Engineer: The target is an HPt (histidine-containing phosphotransfer) domain-containing protein from an unclassified Mucilaginibacter.

Target sequence: MNANKPYDLTTIYAISDNNPEFLEKLLLVFTDAVSADIISLKAAANDNNWPEVGQLAHKIKPSLSHFGITSLTDVIRGLEHNSGTDSAYLKAMVNQLDNVMGNVLMGLKEEFPAVFK

Starting nanobody: DVQLVESGGGLVQAGGSLGLSCAASGTNGGILGMGWYRQAPGKQREMVATSLSTGFLYYADSAKGRFTISRDNAKNTVYLQMNSLKPEDTAVYYCNYLRRLRPNVPERYWGQGTQVTVSS

In silico complex, binder last:
Amino acid sequence: MNANKPYDLTTIYAISDNNPEFLEKLLLVFTDAVSADIISLKAAANDNNWPEVGQLAHKIKPSLSHFGITSLTDVIRGLEHNSGTDSAYLKAMVNQLDNVMGNVLMGLKEEFPAVFK
Amino acid sequence: DVQLVESGGGLVQAGGSLGLSCAASGTNGGILGMGWYRQAPGKQREMVATSLSTGFLYYADSAKGRFTISRDNAKNTVYLQMNSLKPEDTAVYYCNYLRRLRPNVPERYWGQGTQVTVSS
């Protein structure tokens, strides 16, 4: 985790390679897809549907890596591989995921206000 | 380390089609994507299309609707189907491989290029 940002866009800049339309599409697709998946993941956790939580965590994980959200590396792995883990602990990890991602989305909207109008 | 071999270039009349392929070897995981760039004489190399490991596809405006990128993961091979070719598509086409060496340390690899010439 860098001290000033909850994300690191080095990989995203490498992918888009000075193509601002590509960068904008990556930012929009990430924020839309991750927001929807977190809503579904929280609903699954509220229903104690831990297999579904694991599937959604697996789906989210590559995007967290691409956006350099390293503070969530252990959280997303633990949610993905959740068999045998206490449900109260898993719900605390879901809350941590939700909180960090809220900060990430707010930071991206602040840094790229023209993209997120 | 990573080596890329393009094939499928050549001479074609305007309105025609060509399929490019590129096989990657020496890979060891961490793939972020594969794609195609091109460089026309006197111009900067530009991205044509990219296929990300997430399944996301990107096409430059000049390629949209005419070109299709696809991958065969079992063969570590990326393809570019180019239809409705125009003289402006004349360029050397380069395969590109992007991988993660370590978290947030991306690295690009390039093929030798294959010439595409579109005559009017």

Analyst: All structures and outcomes here are computed by a model, not measured.

Engineer: Numbering each chain sequentially, what does R108A do? This CDR3 arginine hydrogen-bonds to the backbone of target A14 and I15 and rests against D17.

Analyst: Predicted binding is far weaker, so the starting nanobody remains the working design. Alanine makes no lasting contact with the target. It has neither the reach nor the hydrogen-bond donors of arginine, which probably anchors the loop here.

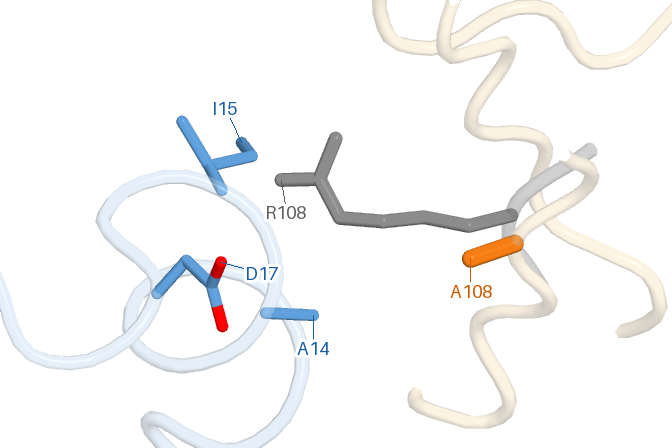
R108A beside target A14, I15 and D17, with the old side chain gray, the new one orange and target residues blue. Throughout, dashed lines are the polar contacts of just the one model drawn; the text follows the consensus of the predictions, so the two can differ.

Engineer: What about P106W? That CDR3 proline lies against target T10 and A14.

Analyst: The variant ranks far worse and is dropped. Tryptophan touches the same residues, but binder N104 loses target D8. Proline's compact, rigid ring may hold the loop in a shape that the bulky indole disturbs.

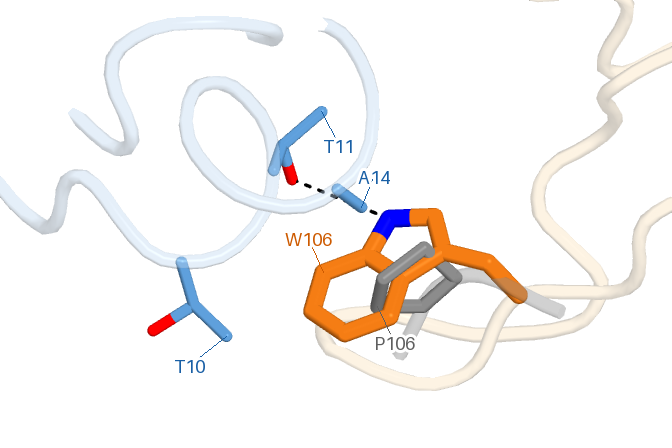
P106W with target T10, T11 and A14.

Engineer: In CDR2, F56 leans on target F22 and K25. How does F56I fare?

Analyst: Predicted binding is stronger, and this becomes the working design. Isoleucine keeps K25 and trades F22 for V29. Binder L57 also gains a backbone hydrogen bond to target K25, and binder Y58 reaches target E21. The smaller, branched side chain seems to let CDR2 settle better against the helix.

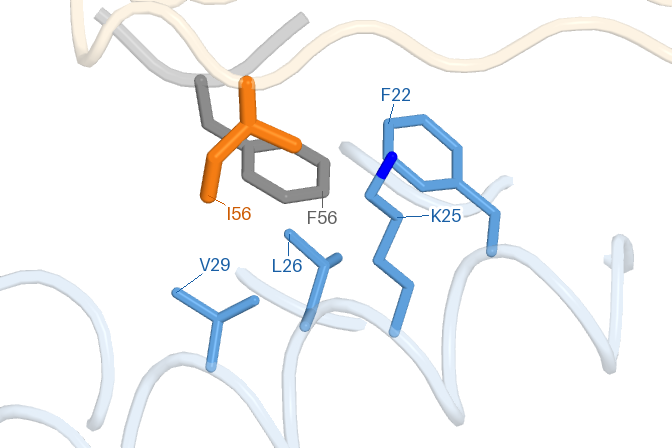
F56I with target F22, K25, L26 and V29.

Engineer: Next door is L57T, where the leucine makes that backbone bond to target K25.

Analyst: It ranks about the same, so L57 stays. The bond survives, and binder I56 adds a contact with target L26. A backbone interaction can be made by either residue, which likely explains the tolerance.

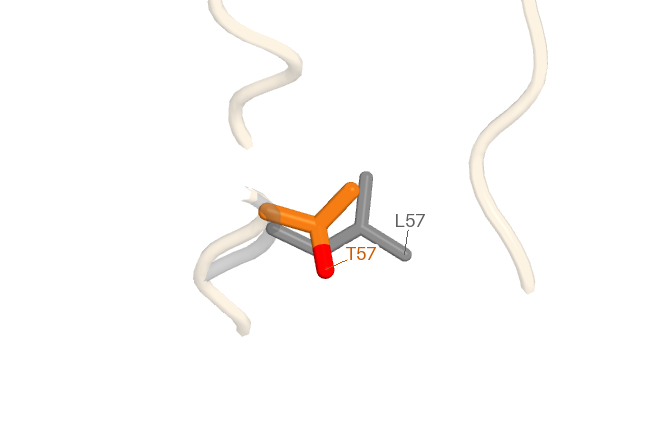
L57T, with no target residue near enough to be drawn.

Engineer: What if Y58R and L98I come together? CDR2's Y58 covers target N19, E21 and F22, while CDR3's L98 touches target I15.

Analyst: The pair ranks far worse and is discarded. The model cannot place this binder with any certainty, so there are no new contacts to interpret. This variant alone cannot tell us which mutation is responsible.

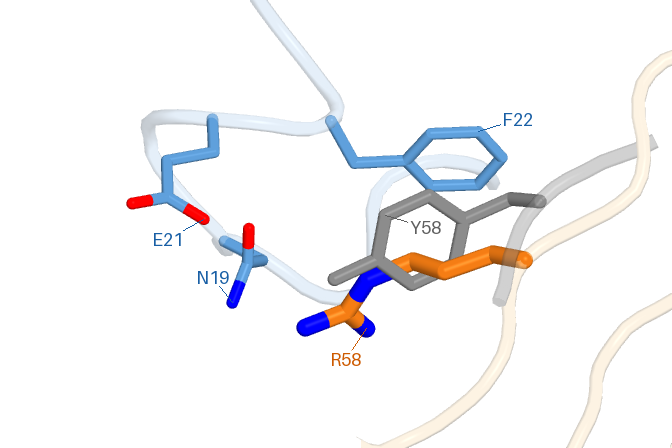
Y58R with target N19, E21 and F22.

Engineer: And G33N, at a CDR1 glycine with no consistent target contact?

Analyst: Predicted binding is much weaker, and glycine stays. Asparagine only grazes target I15. Binder L98 gains target A14, but binder I56 loses target K25, and binder R108 loses its bond to the I15 backbone. There may be too little room for this polar side chain, or the loop may need glycine's flexibility.

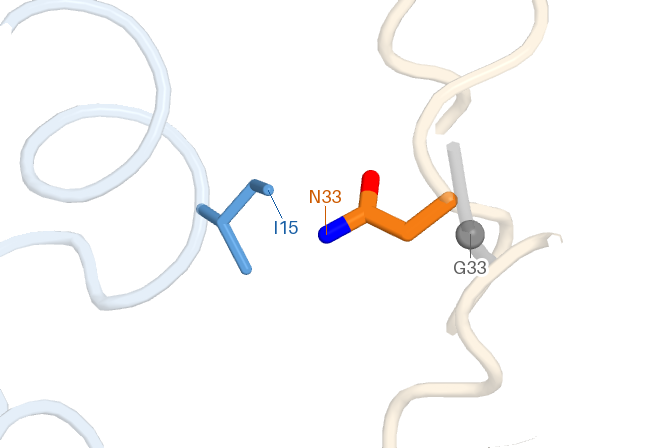
G33N with target I15.

Engineer: N104 in CDR3 sits against target D8. What happens with N104Y?

Analyst: That ranks worse and is not kept. Tyrosine finds no stable contact with the target. A short polar amide is plausibly a better neighbour for the aspartate than a large ring.

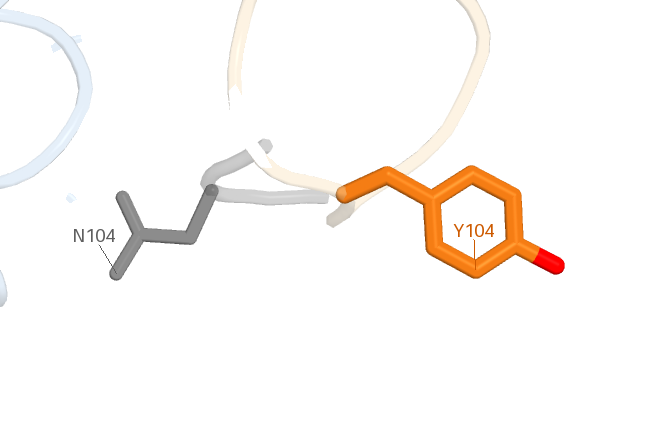
N104Y, with the old binder laid onto the new pose and no target residue close enough to be drawn.

Engineer: How about G33N with Y58F? The glycine is free of the target, and the tyrosine meets target N19, E21 and F22.

Analyst: Predicted binding is far weaker, so neither is carried forward. Phenylalanine keeps the tyrosine's partners, and asparagine brushes target I15. Binder L98 and R108 gain target A14 and D17, respectively, but binder L32 loses target H66 and R108 loses its I15 bond. G33N causes a large drop by itself, so this says little about Y58F.

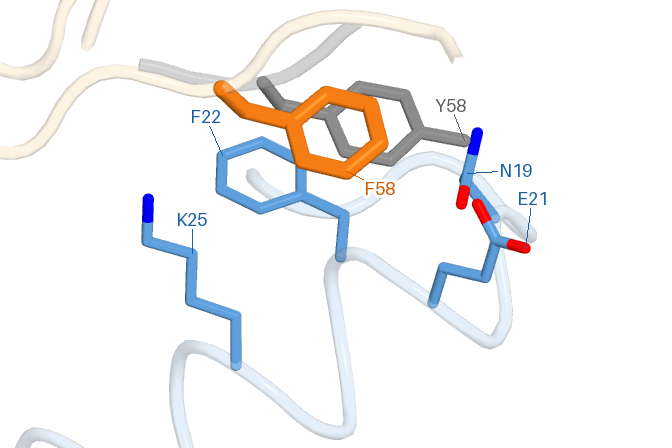
Y58F with target N19, E21, F22 and K25.

Engineer: Then take Y58H alone, replacing that same ring over target N19, E21 and F22.

Analyst: The ranking is essentially unchanged, and the working design keeps tyrosine. Histidine holds E21 and F22 but not N19, and binder I56 slips off target K25. A smaller flat ring appears sufficient, suggesting that the tyrosine hydroxyl is dispensable.

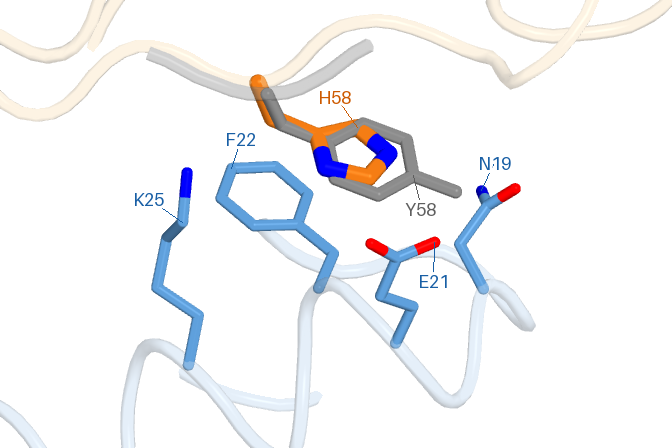
Y58H with target N19, E21, F22 and K25.

Engineer: What about I31F plus I56F? I31 in CDR1 has no regular target partner, and I56 touches target K25 and V29.

Analyst: This variant ranks worse and is set aside. F31 stays out of contact, while F56 spreads over target F22, K25, L26 and V29. Yet binder L57 loses its backbone bond and Y58 loses target E21, and binder K64 ends up near the like-charged target K25. That fits the earlier preference for isoleucine at 56, though I31F may contribute.

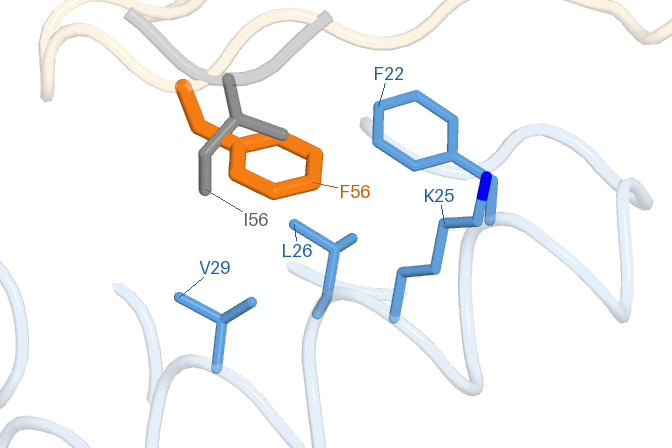
I56F with target F22, K25, L26 and V29.

Engineer: What does R108Y do, given the arginine's bonds to the backbone of target A14 and I15?

Analyst: Predicted binding is far weaker, so arginine remains. Tyrosine touches A14 and bonds to its backbone, but misses I15. Taken with the alanine result, this suggests the site favors arginine's flexible reach and positive charge near target D17. A hydrogen bond alone seems insufficient.

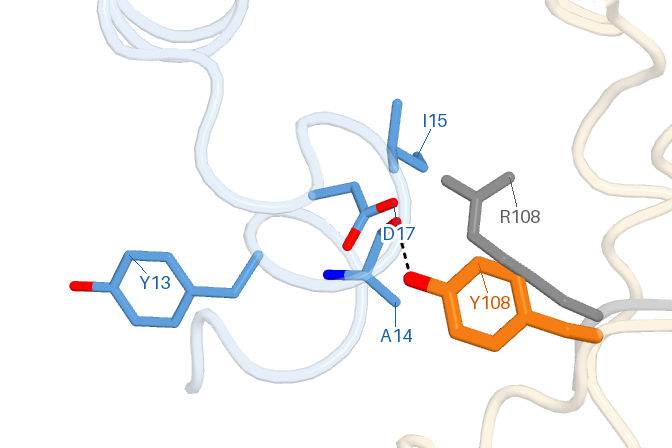
R108Y with target Y13, A14, I15 and D17.

Engineer: Another CDR3 arginine, R100, only skims target H66. How does R100M compare?

Analyst: It ranks better and joins F56I in the working design. Methionine settles against target T11 and H66. Its flexible, nonpolar chain can probably cover that surface without the cost of partly burying a charge.

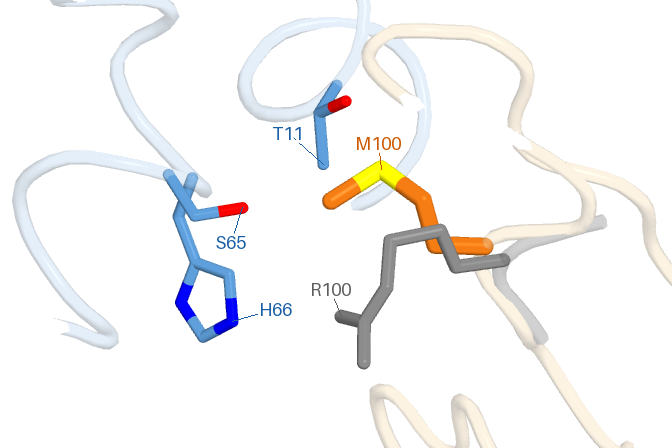
R100M with target T11, S65 and H66.

Engineer: And T50A, where the CDR2 threonine touches target F22?

Analyst: Predicted binding holds about level, and T50 is retained. Alanine still meets F22, so a small nonpolar contact appears to be enough.

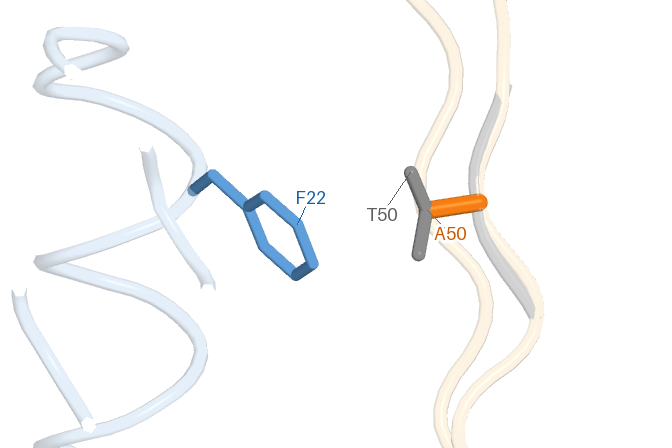
T50A with target F22.

Engineer: Suppose G33N and Y58F are made with M100 present. G33 still has no firm contact, and Y58 lies on target E21 and F22.

Analyst: The variant ranks far worse and is dropped. F58 touches target N19, E21 and F22, and N33 just reaches target I15. Binder L32 shifts from target T11 to I15, and binder R108 again loses its I15 bond. The resemblance to G33N alone points to asparagine as the likely cause.

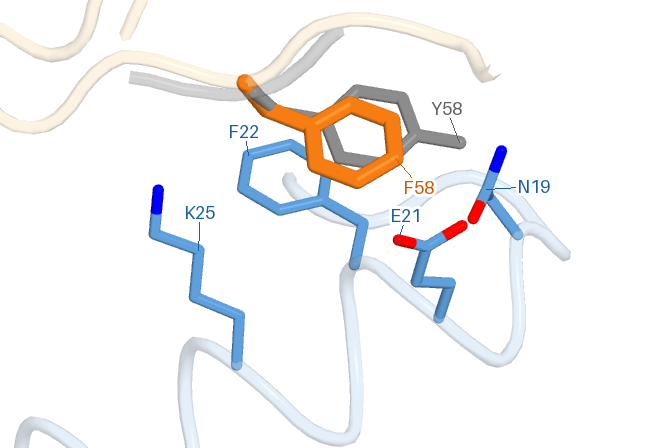
Y58F with target N19, E21, F22 and K25.

Engineer: What about L32I with L52V? L32 in CDR1 contacts target T11 and H66, and L52 in CDR2 contacts target I15 and F22.

Analyst: Predicted binding is stronger, and both mutations enter the working design. Each position keeps its partners, and I32 adds I15. Binder T54 reaches target P62, binder L98 gains target A14, and binder N104 hydrogen-bonds to target D8. Binder R108 gives up its I15 bond, so that bond is evidently not essential. The beta-branched side chains may allow a snugger fit, but neither can be credited alone.

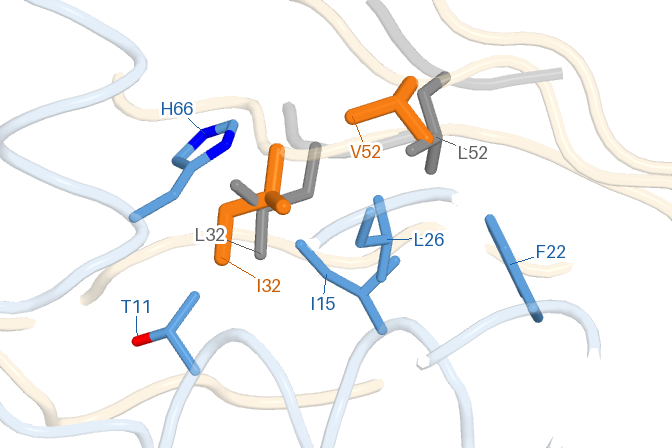
L52V and L32I with target T11, I15, F22, L26 and H66.

Engineer: What does Y58A do, removing the ring that spans target N19, E21 and F22?

Analyst: It ranks worse, so tyrosine stays. Alanine keeps only F22, while binder M47 loses target F22 and binder T54 loses target P62. The ring probably helps position its neighbours as well as covering the target.

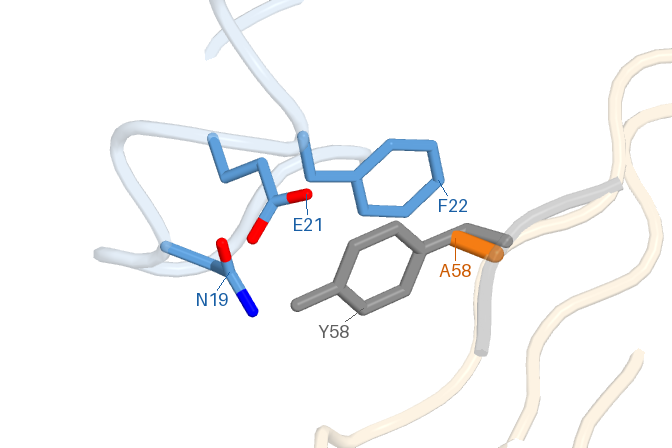
Y58A with target N19, E21 and F22.

Engineer: And Y58R by itself, in place of the tyrosine on target N19, E21 and F22?

Analyst: Predicted binding is much weaker, and the mutation is not adopted. Arginine touches N19 and F22 but forms no salt bridge with E21. Binder I56 gains target F22, but binder M47 and T50 both lose it, and T54 loses target P62. A long, charged chain seems to disrupt the cluster around F22, which may also explain the result with L98I.

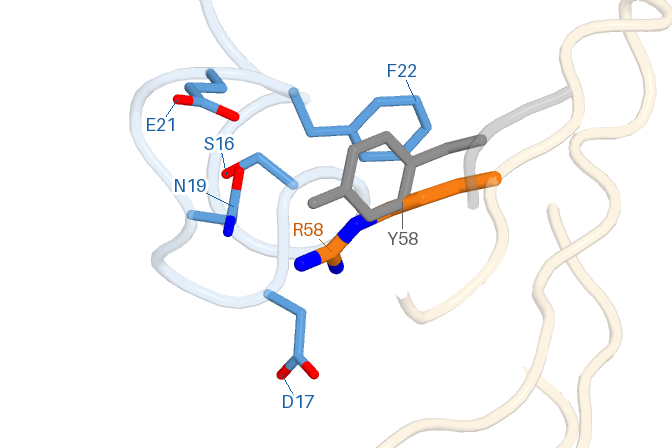
Y58R with target S16, D17, N19, E21 and F22.

Engineer: Which design is best overall?

Analyst: The working design with L32I, L52V, F56I and R100M. It ranks far better than the start, and its predicted interface is confident.

Final sequence: DVQLVESGGGLVQAGGSLGLSCAASGTNGGIIGMGWYRQAPGKQREMVATSVSTGILYYADSAKGRFTISRDNAKNTVYLQMNSLKPEDTAVYYCNYLRMLRPNVPERYWGQGTQVTVSS

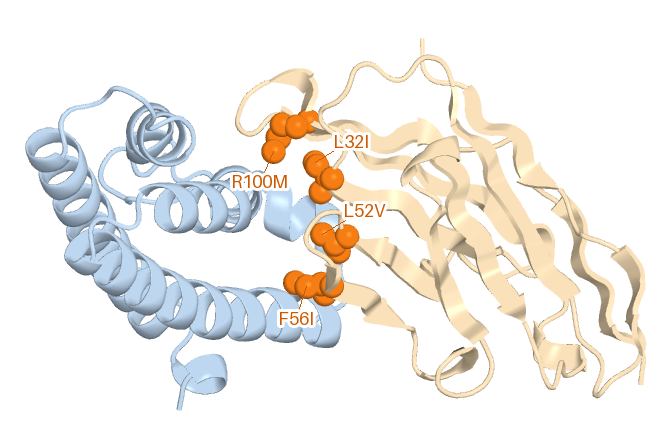
The whole final complex, with the target pale blue, the binder pale orange and side chains that differ from the start as orange spheres.

Engineer: So what does this target want from a binder?

Analyst: The predictions favor compact nonpolar side chains against its helices. Binder I32 and V52, favored as a pair, join L98 around target I15, while M47, T50 and V52 meet target F22. Isoleucine suits binder position 56, against target K25, L26 and V29, and methionine suits position 100, beside target T11. Position 58 favors a flat ring, either tyrosine or histidine.

Polar contacts complete the modelled interface: binder R108 with the target A14 backbone, binder N104 with target D8, and the binder L57 backbone with target K25. Framework Y37 and K64 pair with target D17 and E21, though no variant tests them.

The predictions favor keeping G33, P106 and R108, with some freedom at 50 and 57. They argue against bulky rings at 104 and 106, asparagine at 33, alanine or tyrosine at 108, and alanine or especially arginine at 58.